# Substitutions in a minibinder against human protocadherin alpha-C2

Target, a cadherin domain of human protocadherin alpha-C2: QLRYSVPEEQAPGALVGNVARALGLELRRLGPGCLRINHLGAPSPRYLELDLTSGALFVNERIDREALCEQRPRCLLSLEVLAHNPVAVSAVEVEILDINDNSPRF

Starting minibinder: NNYSSEESEEEALMRERLRNIRWLRPNLAMYRRQLRQLQAQGASDEEIRITRQNIRALERLIRRLEAQ

The two are predicted to dock like this:
Amino acid sequence: QLRYSVPEEQAPGALVGNVARALGLELRRLGPGCLRINHLGAPSPRYLELDLTSGALFVNERIDREALCEQRPRCLLSLEVLAHNPVAVSAVEVEILDINDNSPRF
Amino acid sequence: NNYSSEESEEEALMRERLRNIRWLRPNLAMYRRQLRQLQAQGASDEEIRITRQNIRALERLIRRLEAQ
């Protein structure tokens, strides 16, 4: 149930949000054995990735919102973060913001 | 030839899912060993119940990933 937003066209490496911090997980427990990403559909694996050491969700490849979502009023990518010890699954939703059109459409 | 980046992305999703299953199975084995140890030690009913809940949650998660 985590919700983030990121502008389109961000460079690879841009921070979307720290999922470990949002979930209250201690970073010392976030070594390679503690967290994994599970994408729920194409094309999010191309665009979003999780740094297993820091718990940061970041832009993996520049996102062209028009190509991804055309003219849809909301452009969303969905994924999950999996943890163990204890077992947890957290849904994550990332909205891709349009940087070229700030006017409302009705 | 522009064969479906969607097919390539579907292959990536499948590989990720399988990797996640392989990551989770040893953890399930670990929790099952922990449950046996807690039972042998005479641990509290609450501690045993929590460990069983974790086992069931992990079993459900693995089954869900296998069904995708």
């Amino acid at each position: 149930q985590l919700r983030y937003s990121v502008p389109e066209e961000q460079a690879p490496g841009a921070l979307v949000g720290n999922v470990a911090r949002a979930l209250g997980l201690e970073l010392r427990r976030l070594g390679p054995g503690c967290l994994r990403i599970n994408h729920l559909g194409a094309p999010s694996p191309r665009y979003l990735e999780l740094d297993l050491t820091s718990g940061a969700l970041f832009v993996n490849e520049r996102i062209d919102r028009e190509a991804l979502c055309e003219q849809r009023p909301r452009c969303l990518l969905s994924l999950e973060v999996l943890a163990h010890n204890p077992v947890a699954v957290s849904a994550v939703e990332v909205e891709i913001l349009d940087i070229n059109d700030n006017s409302p459409r009705f | 030839n522009n064969y479906s980046s969607e097919e390539s992305e579907e292959e990536a999703l499948m590989r990720e899912r399988l990797r996640n299953i392989r990551w989770l199975r040893p953890n399930l084995a670990m929790y099952r060993r922990q449950l046996r140890q807690l039972q042998a030690q005479g641990a509290s009913d609450e501690e045993i119940r929590i460990t069983r809940q974790n086992i069931r949650a992990l079993e459900r998660l693995i089954r869900r990933l296998e069904a995708q």

All structures were computed rather than measured, so every effect on binding is a prediction.

## Mutant 1: W23L/A57F

Note on W23L/A57F: predicted binding went down sharply. Binder W23 had hydrogen-bonded to the target's G33 backbone and lain against C34, L35, R36, L82, A83 and H84, while binder A57 only grazed target V87. The mutant could not be placed reliably. Leucine probably could not replace the broad indole ring, though the bulk added at position 57 may also have mattered.

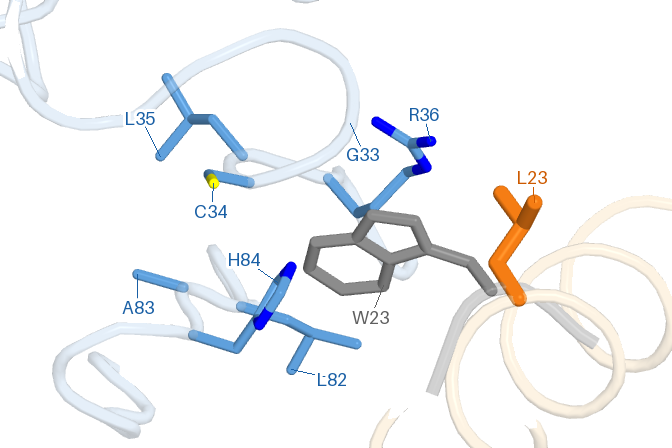
W23L, with the old side chain gray, the new one orange, and target G33, C34, L35, R36, L82, A83 and H84 blue. Here and below, any dashes link polar atoms that lie close in one sampled model; the description keeps to bonds found in a majority of the models.

## Mutant 2: L13H/R64D

L13H/R64D strongly destabilized the modelled complex, leaving its geometry uncertain. Binder L13 had rested against target H39, G41, A42 and P45, and binder R64 had formed a salt bridge with target E80. Either a polar ring replacing leucine or an acid facing E80 could have been responsible.

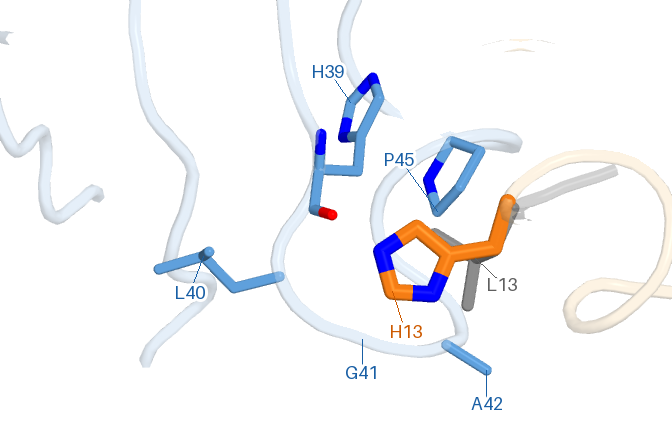
L13H overlaid on the parent's pose, with target H39, L40, G41, A42 and P45.

## Mutant 3: N27H/L65R

Incorporating N27H/L65R was predicted to reduce affinity greatly. Binder N27 had touched and hydrogen-bonded to target H84, whereas binder L65 scarcely reached target N38. No dependable arrangement emerged, so possible crowding of H84 could not be separated from the effect of the new arginine.

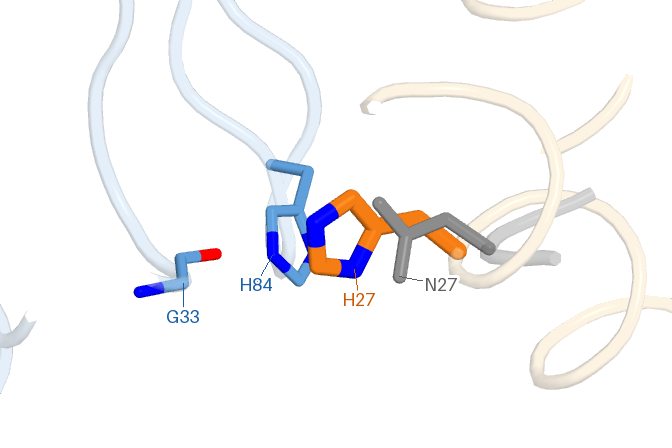
N27H superimposed on the parent's pose, with target G33 and H84.

## Mutant 4: N1S/E9D

Predicted binding to the target improved after N1S/E9D. Binder position 1 made no lasting contact before or after. Binder E9 had leaned on target A42 and P43; the shorter D9 kept A42 and formed a salt bridge with target R46. Binder E16 also gained a hydrogen bond to target H39. These polar contacts plausibly helped, although neither substitution was tested alone. The mutant became the parent sequence.

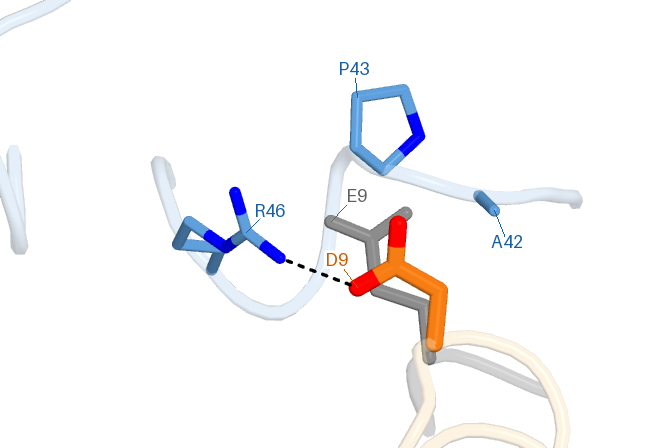
E9D beside target A42, P43 and R46.

## Mutant 5: N27T

The N27T variant was predicted to bind more strongly. Threonine preserved the hydrogen bond and packing with target H84, and binder L24 now also met that histidine. A compact side chain offering both a hydroxyl and a methyl group may have fitted the ring better. N27T was carried forward.

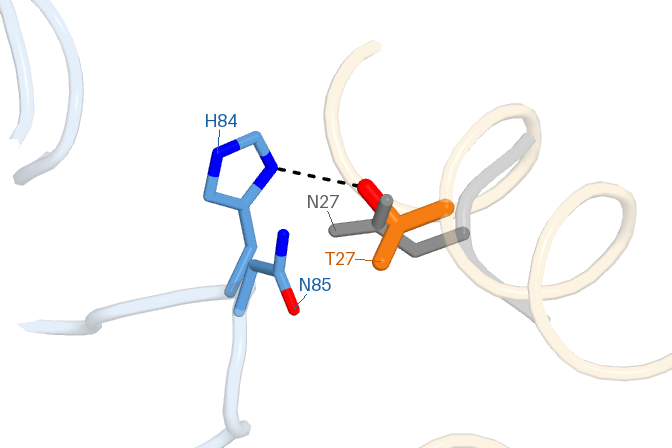
N27T beside target H84 and N85.

## Mutant 6: L28A

Computed binding with L28A worsened. Neither residue at this position in the binder's first helix had a persistent target contact, so the interface did not explain the loss. Leucine may have supported the binder's own fold, and it was retained.

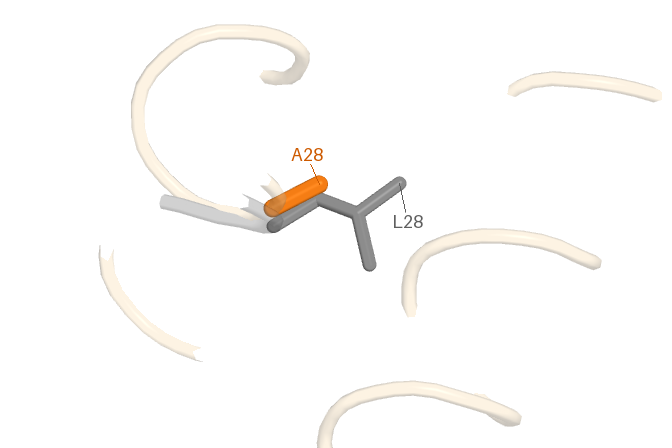
L28A, with no target residue close enough to draw.

## Mutant 7: Y31R/L58Y

Note on Y31R/L58Y: predicted binding fell steeply. In the parent sequence, Y31 had hydrogen-bonded to target N85 and L58 had contacted target V87. The mutant had no trustworthy bound position. Losing the aromatic ring at 31 and crowding V87 with a larger residue at 58 were both possible causes.

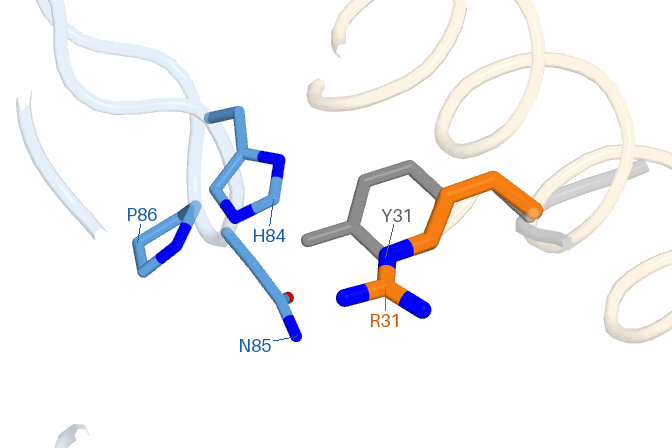
Y31R overlaid on the parent's pose, with target H84, N85 and P86.

## Mutant 8: E16H/T27N

E16H/T27N destabilized the predicted complex. Binder E16 had lain along target I37, N38 and H39, hydrogen-bonding to the backbone and side chain of H39; H16 merely touched target H39 and P45. The restored binder N27 met target H84 without a hydrogen bond, and binder L24 lost contact with it.

New contacts from binder A12, Y31 and A57, to target P45, the N85 backbone and V87 respectively, did not compensate. The lost hydrogen bonds offered a likely reason, but neither substitution could be singled out.

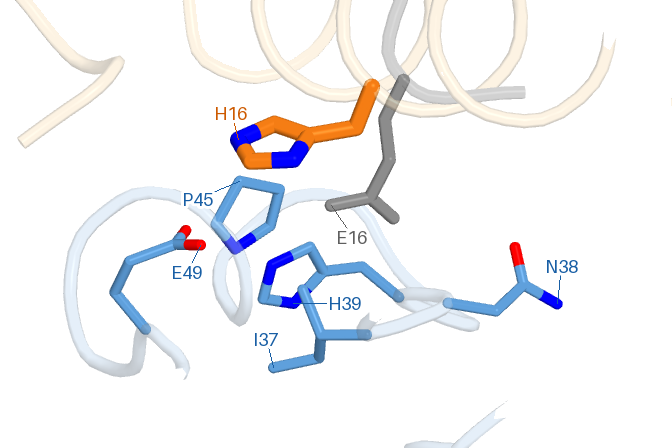
E16H among target I37, N38, H39, P45 and E49.

## Mutant 9: N20Q/L24K

Incorporating N20Q/L24K greatly reduced the expected affinity, and the binder's placement became unreliable. Binder N20 had hydrogen-bonded to the target's I37 backbone and N38 while touching L82, and binder L24 had rested on target H84. A longer amide might have misaligned those bonds, or lysine might have suited H84 poorly.

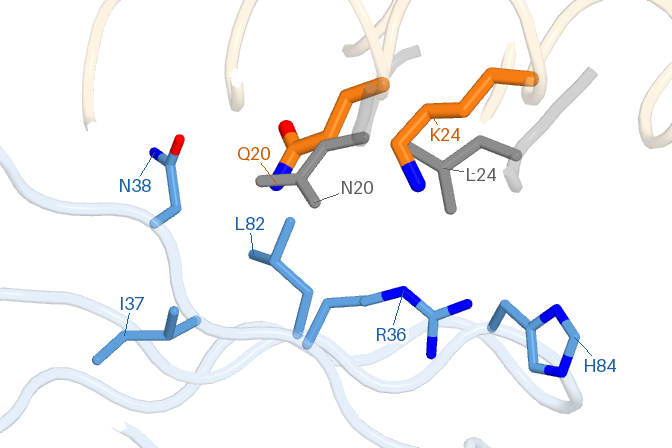
N20Q/L24K superimposed on the parent's pose, with target R36, I37, N38, L82 and H84.

## Mutant 10: E16Q

Predicted binding to the target was essentially unchanged after E16Q. Glutamine kept the hydrogen bond to the target's H39 backbone and added one to N38, but gave up the H39 side-chain bond and the I37 contact. Binder N20 lost its own bond to N38. Gains and losses may have roughly cancelled, and the parent sequence kept E16.

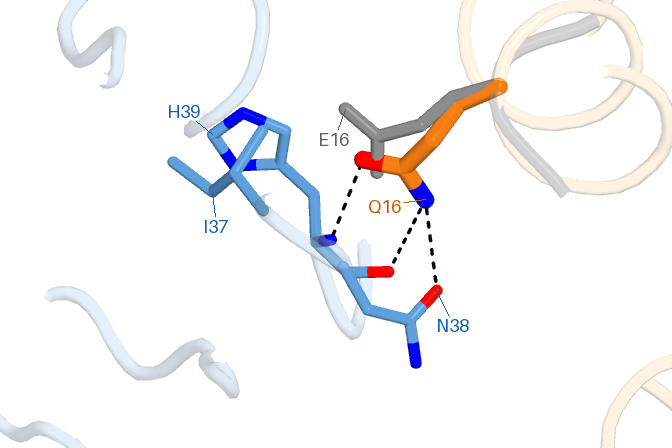
E16Q beside target I37, N38 and H39.

## Mutant 11: W23T/L65N

The W23T/L65N variant was predicted to bind far less strongly, with no credible bound arrangement. Binder L65 had only brushed target N38 and L82, whereas binder W23 had spanned target G33 to R36 and L82 to H84. Losing that coverage seemed the likelier cause, though asparagine could also have weakened the second helix.

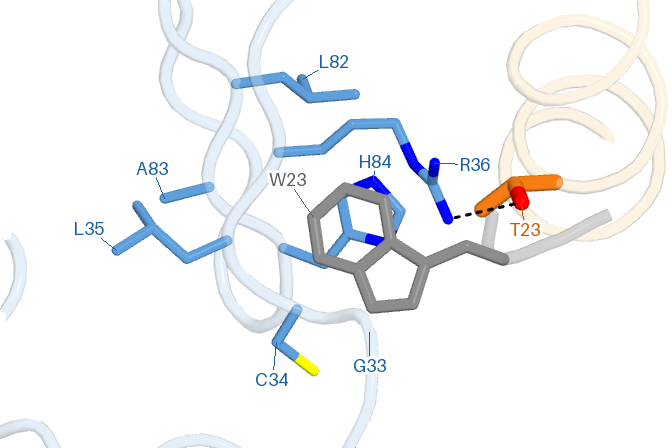
W23T with target G33, C34, L35, R36, L82, A83 and H84.

## Mutant 12: R25Q

Modelled binding with R25Q held. Neither arginine nor glutamine at binder position 25 engaged the target steadily, consistent with this charge mattering little to the interface. The substitution was not kept.

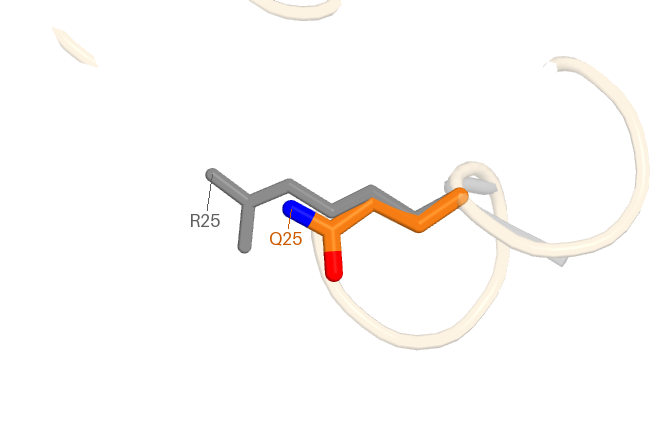
R25Q, with no target residue near enough to show.

## Mutant 13: M14R/L58A

Note on M14R/L58A: predicted binding went up. Binder position 14 had no stable target contact in either form, and A58 still touched target V87. Binder Y31 gained contact with V87, while binder N54 met target P86 and hydrogen-bonded to the V87 backbone. Binder L24 left target H84.

The smaller alanine may have let the second helix settle against this target loop, although a contribution from R14 could not be excluded. Both substitutions entered the parent sequence.

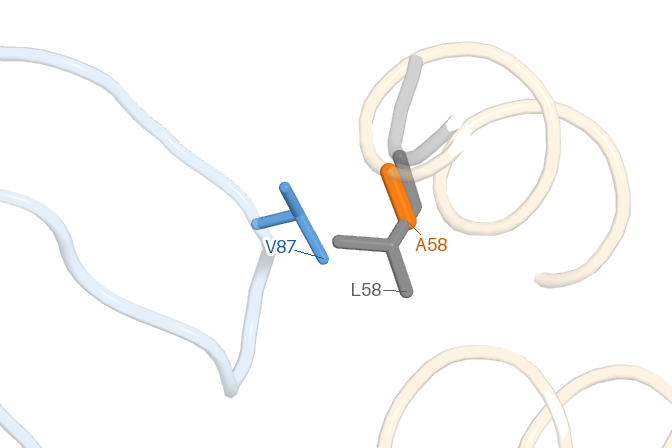
L58A beside target V87.

## Mutant 14: W23I/L61M

W23I/L61M severely destabilized the computed complex. Binder I23 reached only target R36 and H84, losing the G33 backbone hydrogen bond and the rest of the tryptophan's packing. Binder M61 kept the contacts with target L82 and V89.

Elsewhere, binder N20 gained a hydrogen bond to target R36 and binder L24 met target V87, but binder R19 approached the like-charged R36 and binder N54 lost its bond to V87. The contacts pointed toward the missing indole without isolating it.

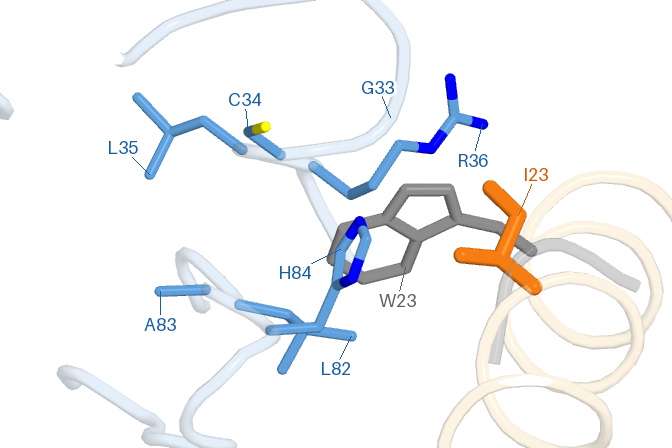
W23I with target G33, C34, L35, R36, L82, A83 and H84.

## Mutant 15: E16Q

Incorporating E16Q, now in the parent sequence carrying M14R/L58A, reduced predicted affinity. Glutamine again traded the target I37 contact and H39 side-chain hydrogen bond for a bond to N38. Glutamate may have been the better partner for histidine, but the contacts did not explain why the same exchange had been neutral earlier.

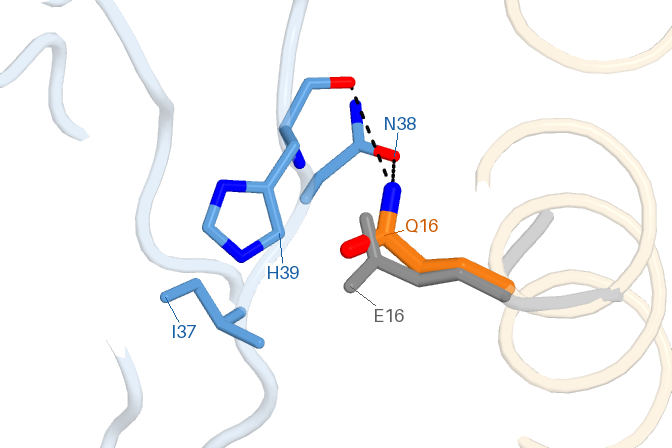
E16Q with target I37, N38 and H39.

## Mutant 16: A12M/L61I

Computed binding to the target stayed about level after A12M/L61I. Binder M12 reached target P45, where alanine had made no steady contact, and binder I61 still met target L82 and V89. The salt bridge from binder D9 to target R46, absent from the current parent's model, reappeared. These additions brought no clear benefit, and neither substitution was retained.

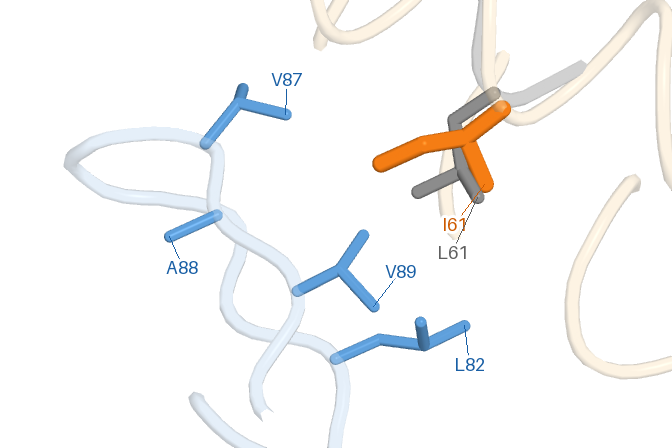
L61I beside target L82, V87, A88 and V89.

## Mutant 17: D9V

The D9V variant was expected to bind less strongly. Valine kept the contact with target A42 and added P45. At the far end of the interface, however, binder Y31 lost its hydrogen bond to target N85 and its contact with V87, and binder N54 left target P86. A hydrophobic, branched residue here may have shifted how the binder sat. D9 stayed.

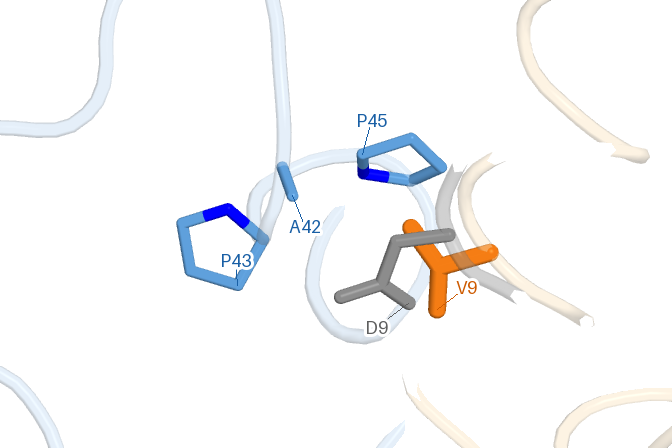
D9V beside target A42, P43 and P45.

## Mutant 18: A12M

Predicted binding with A12M alone held. Methionine extended to target P45 and R46, which alanine had not steadily touched. The cost of ordering a flexible side chain may have offset the extra packing, and the parent sequence was unchanged.

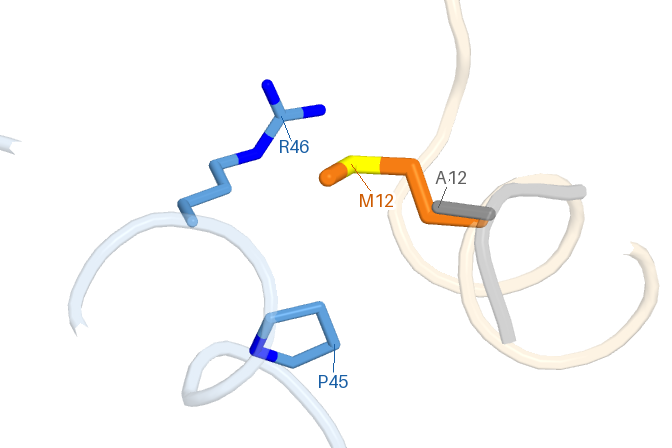
A12M beside target P45 and R46.

## Mutant 19: E46R/L61I

Note on E46R/L61I: predicted binding stayed put. Binder position 46 made no lasting target contact with either charge. Binder I61 preserved the hydrophobic packing against target L82 and V89, while binder W23 lost touch with target C34 at no evident cost. Neither substitution was carried forward.

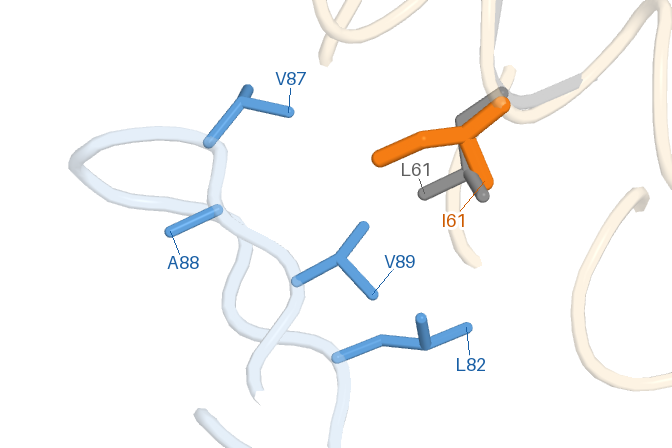
L61I with target L82, V87, A88 and V89.

## Final design: N1S/E9D/M14R/N27T/L58A

Mutant 13 was the best design overall, with a confidently modelled interface and far better predicted binding than the start.

Final sequence: SNYSSEESDEEALRRERLRNIRWLRPTLAMYRRQLRQLQAQGASDEEIRITRQNIRAAERLIRRLEAQ

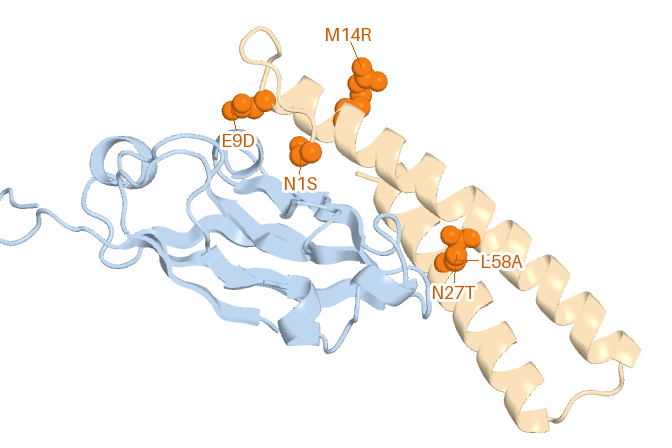
The whole final complex, with the target pale blue, the binder pale orange and the side chains that differ from the start as orange spheres.

## What the predictions favored

On the binder's first helix, the predictions favored tryptophan at 23, bridging the target segments G33 to R36 and L82 to H84. Around it, they favored polar side chains able to hydrogen-bond: E16 to target H39, N20 to target I37 and N38, T27 to target H84, and Y31 to target H84 and N85. Binder L13 supplied packing against target H39, G41 and P45. At binder position 9, aspartate fared better than valine, although its salt bridge to target R46 was absent from the final model.

On the second helix, the favored design had a small A58 beside target V87, N54 bonded to that residue's backbone, and R64 paired with target E80. Either leucine or isoleucine at 61 appeared to suit target L82 and V89.

The predictions argued against L28A, D9V and, in the final background, E16Q. Every mutant that replaced W23 with a smaller residue fared far worse, as did L13H/R64D, N27H/L65R, Y31R/L58Y and N20Q/L24K, though all of these were paired substitutions that left individual blame uncertain. Extra contact alone, as with A12M, did not improve predicted binding.